Antibody variants against a Lentilactobacillus Fido domain-containing protein

A leucine exposed on a helix, within reach of all three heavy-chain loops of an antibody Fv, marked the site examined on a Fido domain-containing protein from Lentilactobacillus. Every structure and effect on binding described here came from a structure prediction model and was at best a plausible estimate, never a measurement.

Target sequence: MNYLTKDDLIEINRLVIAAAQEGTVGVADPHGLETIVQQPSQQFFGREAYPNIWLKAAFLLQKITKKPVFFDGNKRTAFMATAFFLDLNNYSLKVSAQDGQDLVMETTLSADTEEQMVKIALFIKENSTLITR

Starting Fv, numbered sequentially along each chain: VH: QVQLVQSGAEVKKPGASVKVSCKAFGYLSTNSILHWVRQAPGQGLEWVGWILQELDYIRYAQKFQGRVTMTRDTSISTAYMELSRLRSDDTAVYYCARVRVDGNFGMDSWGQGTMVTVSS VL: DIQMTQSPSSVSASVGDRVTIACQASQYVDNALNWYQQRPGKAPQLLIYKASSLQSGVPSRFSGSGSGTDFTLTINSLQPEDFATYYCQQSQKLPLTFGGGTKLEIK

Co-folded model of the target and the binder:
Amino acid sequence: MNYLTKDDLIEINRLVIAAAQEGTVGVADPHGLETIVQQPSQQFFGREAYPNIWLKAAFLLQKITKKPVFFDGNKRTAFMATAFFLDLNNYSLKVSAQDGQDLVMETTLSADTEEQMVKIALFIKENSTLITR
Amino acid sequence: QVQLVQSGAEVKKPGASVKVSCKAFGYLSTNSILHWVRQAPGQGLEWVGWILQELDYIRYAQKFQGRVTMTRDTSISTAYMELSRLRSDDTAVYYCARVRVDGNFGMDSWGQGTMVTVSS
Amino acid sequence: DIQMTQSPSSVSASVGDRVTIACQASQYVDNALNWYQQRPGKAPQLLIYKASSLQSGVPSRFSGSGSGTDFTLTINSLQPEDFATYYCQQSQKLPLTFGGGTKLEIK
Repeated sequence: MNYLTKDDLIEINRLVIAAAQEGTVGVADPHGLETIVQQPSQQFFGREAYPNIWLKAAFLLQKITKKPVFFDGNKRTAFMATAFFLDLNNYSLKVSAQDGQDLVMETTLSADTEEQMVKIALFIKENSTLITR
Repeated sequence: QVQLVQSGAEVKKPGASVKVSCKAFGYLSTNSILHWVRQAPGQGLEWVGWILQELDYIRYAQKFQGRVTMTRDTSISTAYMELSRLRSDDTAVYYCARVRVDGNFGMDSWGQGTMVTVSS
Repeated sequence: DIQMTQSPSSVSASVGDRVTIACQASQYVDNALNWYQQRPGKAPQLLIYKASSLQSGVPSRFSGSGSGTDFTLTINSLQPEDFATYYCQQSQKLPLTFGGGTKLEIK
């Protein structure tokens, strides 16, 4: 399992702000960012907190969206980070622009719960394909 | 529109194991989360754990970790909870309950309960 | 773990009364709070989900309110069939936890 680093997330945020040509690049909550980076690989008593790629991807989407760690571009950064994490692990997220927007908006408007994370994970799994090289 | 029917009451000695079944009648999506909840006589409700087979995602409450195993057999629409190394304070009614992931996230369908009595 | 505290532990009321049951979480649970009714000898049944949304088939005399840590179940115009124990349950964080229950007795 290949994980995003703190620097990866910061760079994704820079790219998202540059593409939008507006907003402020930077980390507003350094402790929150560190937590988001560490938790996808975290274990408790020998068990993974998020035991598969789908839950790990959903964690990234949900937590970056719901707990804004950047000054701007948190939603776009959350989506891009999720897609990049999947790509690092040989999956391509295949969603229309509308479905991607709907996913982010549903995540924004929903409660920050484990059950909602499961719903996000199922959606990501259903819409991802293994990359053929 | 799902009905959950559980296996019958069990009487066990301390140290034994019990396996409770929960059969679904009607449609039960593989994307449904199946919970197990217990209730000791005269007491409140206690969450035991959940299983979502589509994501191979199983979680148990810490006090049951290492003693409980939850499985689903979708070919016969049946879920199982096995509890080992039984002790007298495991005496309870054990419920299965369904949560729809595409719905309300509440336990909206419950089995009738299975009484498990642990006595020496 | 998030502890759920219900009050009162029991209440006696007459048919037609308004009854209010409180539930307090030891940590923030947003709106991830469900209410269940359990009649004697029966399995629990979902009444309210997401703090205030009424489950299909539940009479409109039931309502839920609150967010964060403080939640309320209200029964307007109490009916004889409402004799039961009521439980709140948080779904914010594992392990899922229930309140201790409120037993409603009809005078």

That leucine, Leu122, formed a hydrophobic patch with target Val118, Trp54 and Leu55, bordered by the charged Glu114, Glu115, Lys119, Lys125 and Glu126. VH covered the patch, while VL met the target from Ala111 to Glu115. Each design was made from the best one so far, called the baseline, and compared with it.

VH p.Arg59Tyr + p.Phe105Lys ranked far lower than the starting baseline. Arg59, in CDR-H2, had hydrogen-bonded to the backbone of target Glu48 and Ala49 and rested against Pro51, while Phe105, in CDR-H3, had lain against target Glu115 and Lys119. The variant could not be placed reliably, and neither replacement could be blamed alone.

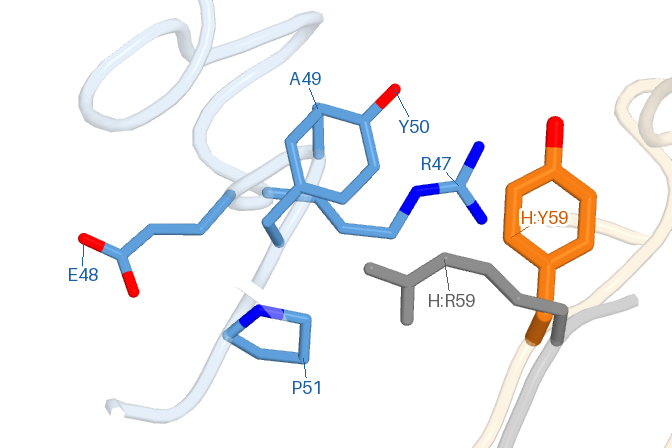
VH p.Arg59Tyr near target Glu48, Ala49 and Pro51, with the old side chain in gray, the new one in orange and target residues in blue. The close-ups each come from a single predicted structure, whose polar contacts are dashed; some don't hold up in repeat predictions, and the text doesn't count them.

VH p.Phe105Tyr was predicted to destabilize the complex. Tyrosine kept the ring that had covered target Glu115 and Lys119 and added only a hydroxyl. That group may have lacked room or a polar partner, but no dependable structure emerged to show this.

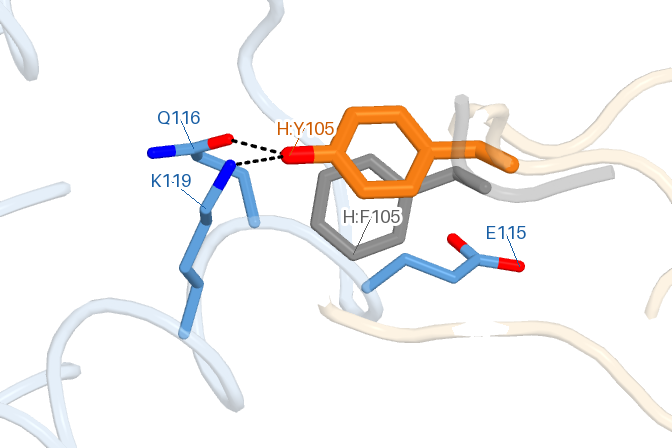
VH p.Phe105Tyr beside target Glu115, Gln116 and Lys119.

The pair VH p.Phe105Arg + VL p.Gln92Asn ranked lower. It exchanged the aromatic ring for a flexible cation and shortened the CDR-L3 residue that had hydrogen-bonded to the backbone of target Asp112. Either change could have been costly, and the new arrangement remained uncertain.

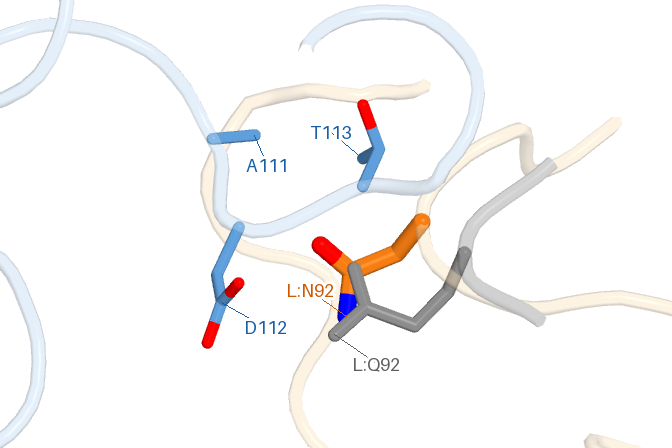
VL p.Gln92Asn near target Ala111, Asp112 and Thr113.

With VH p.Ile58Thr, the design fell below the baseline. Ile58 had made no consistent contact with the target, and the variant had no reliable placement, so contacts did not explain the result. An indirect effect on its CDR-H2 neighbours, Tyr57 and Arg59, was conceivable.

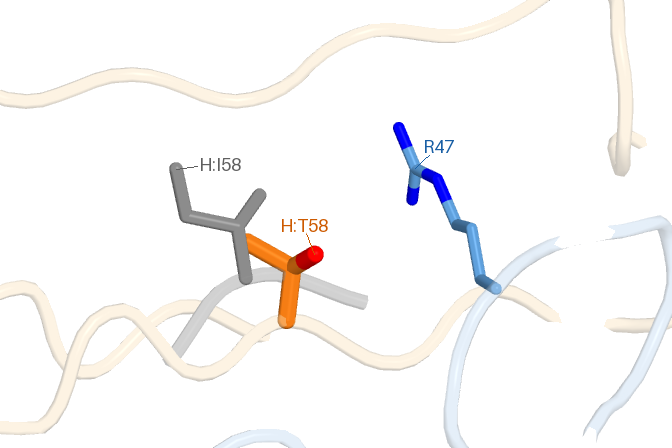
VH p.Ile58Thr with target Arg47.

VH p.Leu55Gly was predicted to destabilize the complex severely. This CDR-H2 leucine had nestled against target Trp54, Leu55 and Leu122 and made a backbone hydrogen bond to target Asn52. Although the variant's placement was unresolved, glycine presumably left the hydrophobic patch uncovered and loosened the loop.

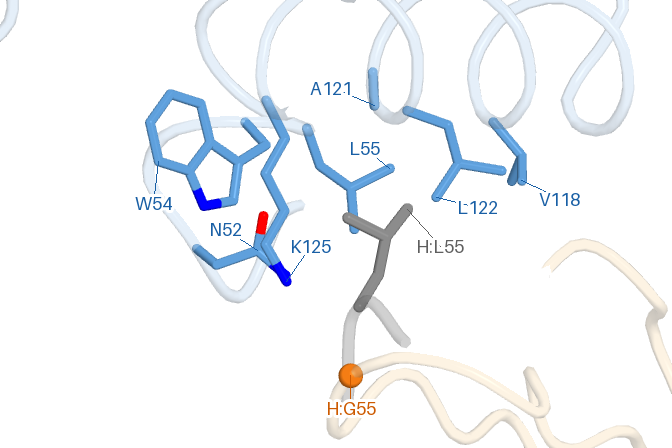
VH p.Leu55Gly, laid onto the earlier design's pose, among target Asn52, Trp54, Leu55 and Leu122.

VH p.Asn31Arg ranked far higher and became the baseline. In CDR-H1, asparagine had simply leaned on target Leu122. Arginine preserved that contact, hydrogen-bonded to the Leu122 backbone and formed a salt bridge with target Glu126, suggesting that its length and charge suited the acidic edge of the patch. Elsewhere, VH Arg59 traded its bonds to the backbone of target Glu48 and Ala49 for a salt bridge with Glu114, and VH Phe105 gained contact with target Gln116.

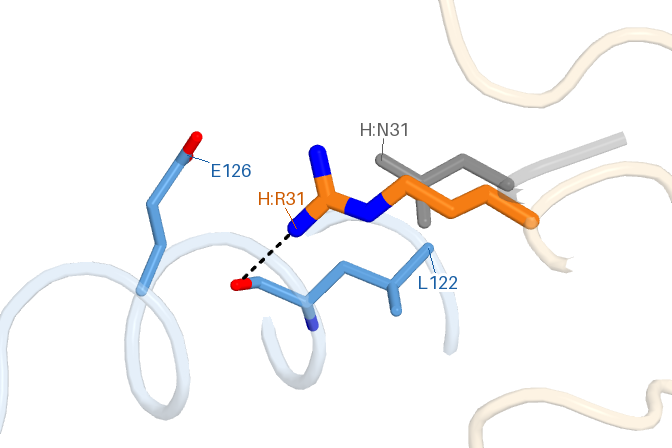
VH p.Asn31Arg beside target Leu122 and Glu126.

Against this baseline, VH p.Leu55Tyr ranked far lower. No trustworthy arrangement was obtained, but the space that leucine had occupied between target Trp54, Leu55 and Leu122 was probably ill suited to a larger, rigid ring with a polar tip.

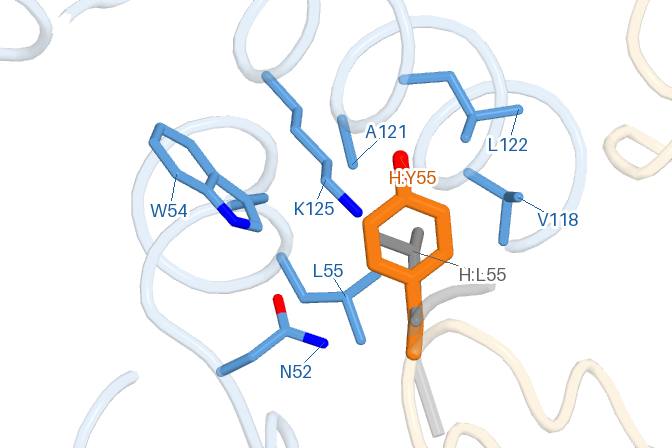
VH p.Leu55Tyr among target Trp54, Leu55, Val118 and Leu122.

VL p.Ser91Arg was predicted to stabilize the complex and was carried forward alongside VH Arg31. The CDR-L3 serine had hydrogen-bonded to target Glu115. Arginine instead lay along that glutamate, formed a salt bridge with it and hydrogen-bonded to target Thr113. Pairing a long cation with an acidic border residue again seemed to help.

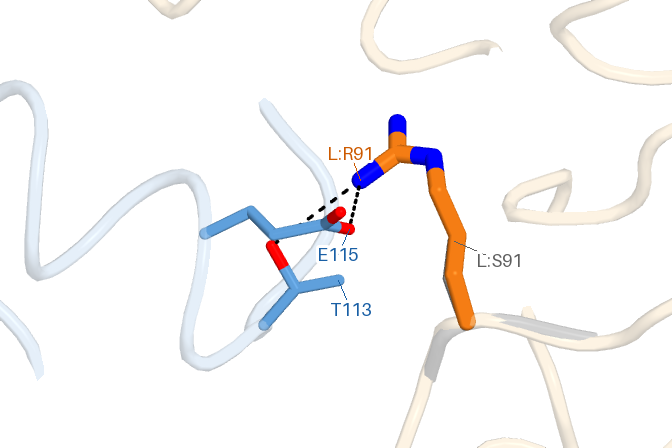
VL p.Ser91Arg beside target Thr113 and Glu115.

VL p.Ser52Thr left the ranking essentially unchanged and was not retained. Neither residue at this CDR-L2 position engaged the target consistently. The contact of VH Gln62 with target Phe45 and the bond from VL Arg91 to target Thr113 disappeared, apparently at little cost.

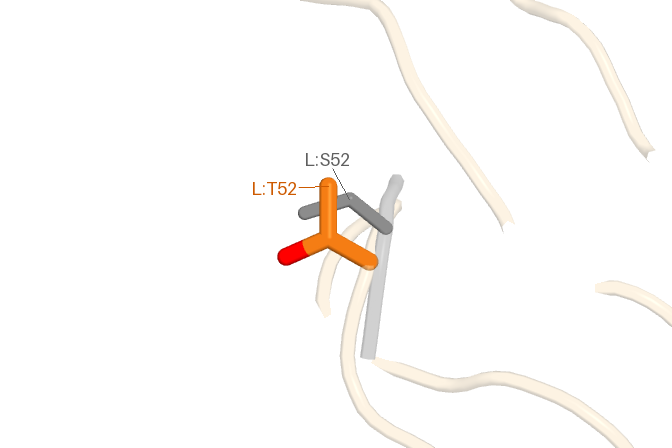
VL p.Ser52Thr, with no target residue close enough to be drawn.

The design carrying VL p.Asn31Asp ranked about level with the baseline, which was kept. Both side chains at this CDR-L1 position only grazed target Ala111, so the added negative charge probably had little to act on.

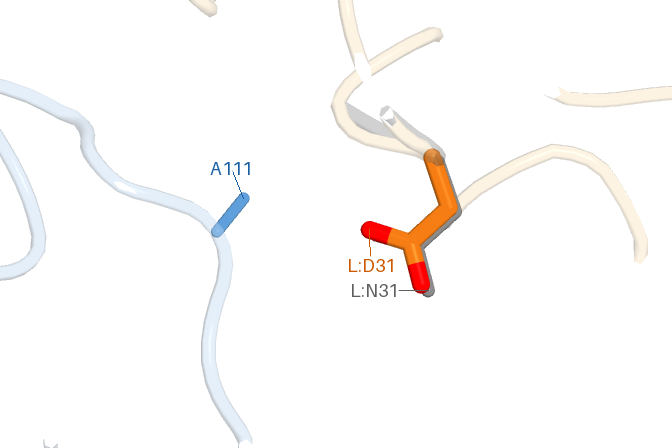
VL p.Asn31Asp near target Ala111.

For VH p.Leu55Gln, the prediction was a strongly destabilized complex. Glutamine hydrogen-bonded to target Asn52 but gave up the packing against target Trp54, Leu55 and Leu122. Neighbouring VH Glu54 also lost its contact with Leu122 and its backbone hydrogen bond to target Lys125. A polar amide appeared to be a poor substitute for buried hydrocarbon.

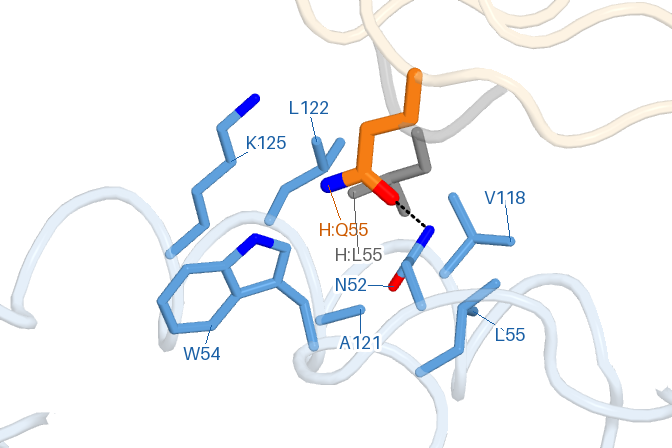
VH p.Leu55Gln among target Asn52, Trp54, Leu55 and Leu122.

VH p.Leu55Val + VL p.Ala32Trp ranked far lower. Valine retained the backbone bond to target Asn52 and the contact with Leu122 but no longer reached target Trp54 or Leu55. In CDR-L1, tryptophan settled against target Ala111, which alanine had only brushed, while VL Asp30 lost its contact there. The shorter reach of valine fitted the other results at VH position 55, although the tryptophan may have contributed.

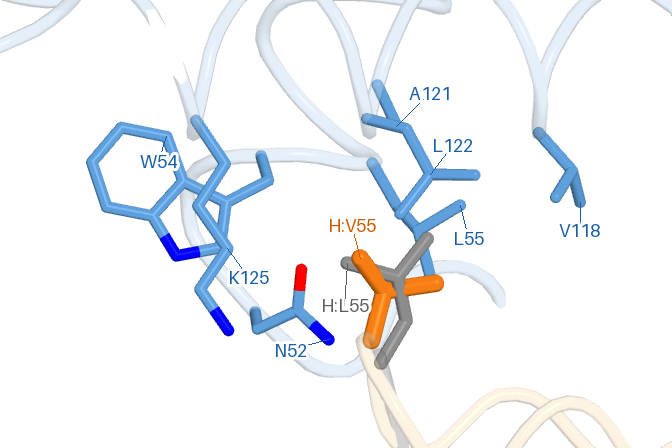
VH p.Leu55Val among target Asn52, Trp54, Leu55 and Leu122.

VH p.Ile33Val lowered the ranking. The CDR-H1 isoleucine had made only glancing contact with target Glu115 and Val118, and valine, one carbon smaller, made none that persisted. Even this marginal filling of space seemed to matter.

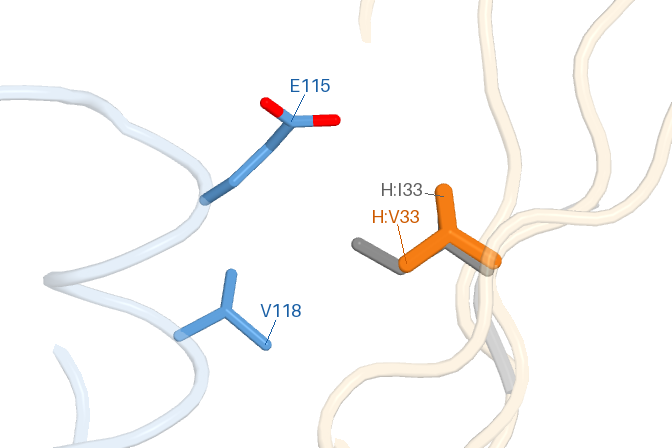
VH p.Ile33Val near target Glu115 and Val118.

VH p.Leu52Val + p.Gln53Glu ranked higher, and both CDR-H2 replacements entered the baseline. Valine touched target Val118 as leucine had, while position 53 had no lasting target contact before or after. Relative to the preceding baseline, VH Ile33 and Trp50 gained packing against target Val118, as did VH Glu54 against target Lys125, whereas VL Arg91 lost its bond to target Thr113. The surrounding residues may have settled closer to the helix, but neither replacement was tested alone.

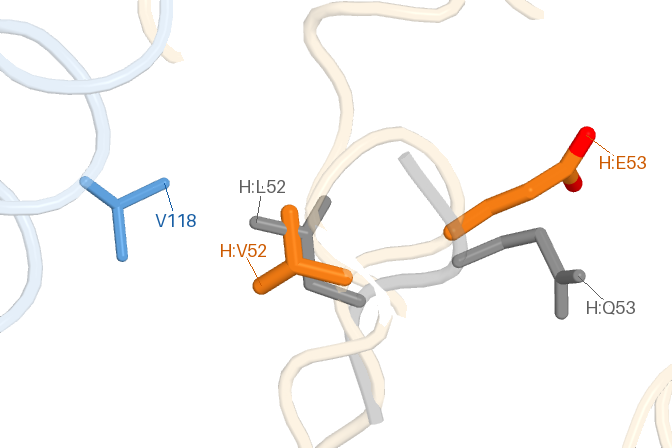
VH p.Leu52Val + p.Gln53Glu near target Val118.

VH p.Arg31Gln + p.Phe105Ile was predicted to destabilize the complex greatly. Glutamine still touched target Leu122 but lost both packing and the salt bridge with Glu126. Isoleucine merely skimmed target Glu115 and no longer met Lys119, although VH Val101 gained a backbone hydrogen bond to that lysine. Earlier designs suggested that both losses mattered, though their shares could not be separated.

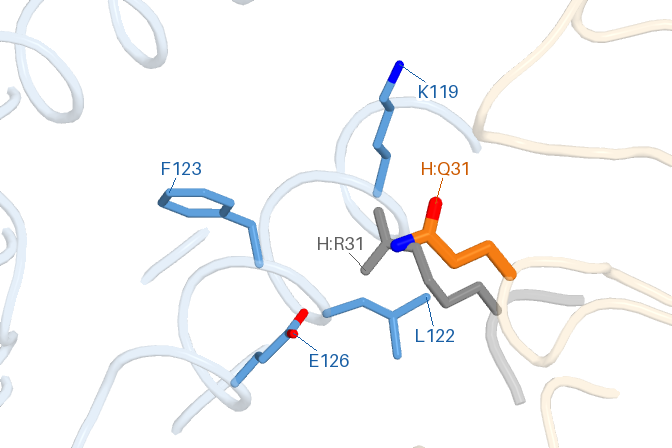
VH p.Arg31Gln near target Lys119, Leu122, Phe123 and Glu126.

The best design overall therefore carried VH p.Asn31Arg + p.Leu52Val + p.Gln53Glu and VL p.Ser91Arg. It ranked far higher than the start, and its interface was predicted with confidence.

Final Fv: VH: QVQLVQSGAEVKKPGASVKVSCKAFGYLSTRSILHWVRQAPGQGLEWVGWIVEELDYIRYAQKFQGRVTMTRDTSISTAYMELSRLRSDDTAVYYCARVRVDGNFGMDSWGQGTMVTVSS VL: DIQMTQSPSSVSASVGDRVTIACQASQYVDNALNWYQQRPGKAPQLLIYKASSLQSGVPSRFSGSGSGTDFTLTINSLQPEDFATYYCQQRQKLPLTFGGGTKLEIK

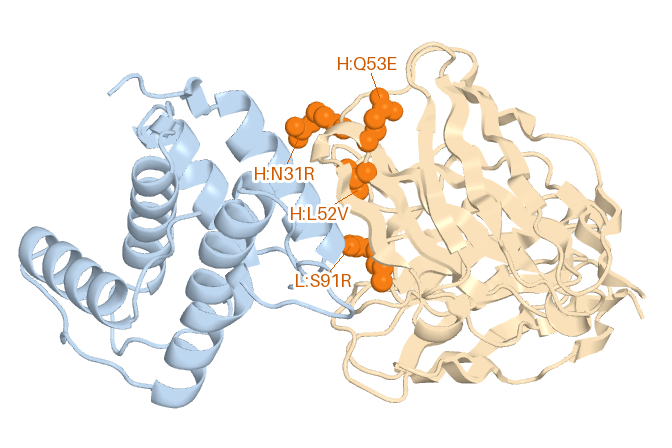
The whole final complex, with the target in pale blue, the Fv in pale orange and the side chains that differ from the start as orange spheres.

Taken together, the predictions favored a closely fitted hydrophobic centre with complementary charges around it. At the centre, they preferred leucine at VH 55, which in the final design met target Trp54, Leu55, Val118, Ala121 and Leu122. VH Ile33, Trp50, Val52 and Tyr57 surrounded target Val118, with Val52 supported only in company with Glu53. VH Val101 covered target Lys119 and Leu122, and phenylalanine was preferred at VH 105, against target Glu115 and Lys119. Around the rim, the models favored arginines at VH 31 and VL 91 for target Glu126 and Glu115, respectively, and included salt bridges from VH Arg59 to target Glu114 and from VH Glu54 to target Lys125. They argued against a smaller, polar or aromatic residue at VH 55, against trimming VH Ile33 or making VH Ile58 a threonine, and against adding a hydroxyl to VH Phe105. Losing that ring, or the arginine at VH 31 or 59, also looked unfavorable, although each was tried only alongside another replacement.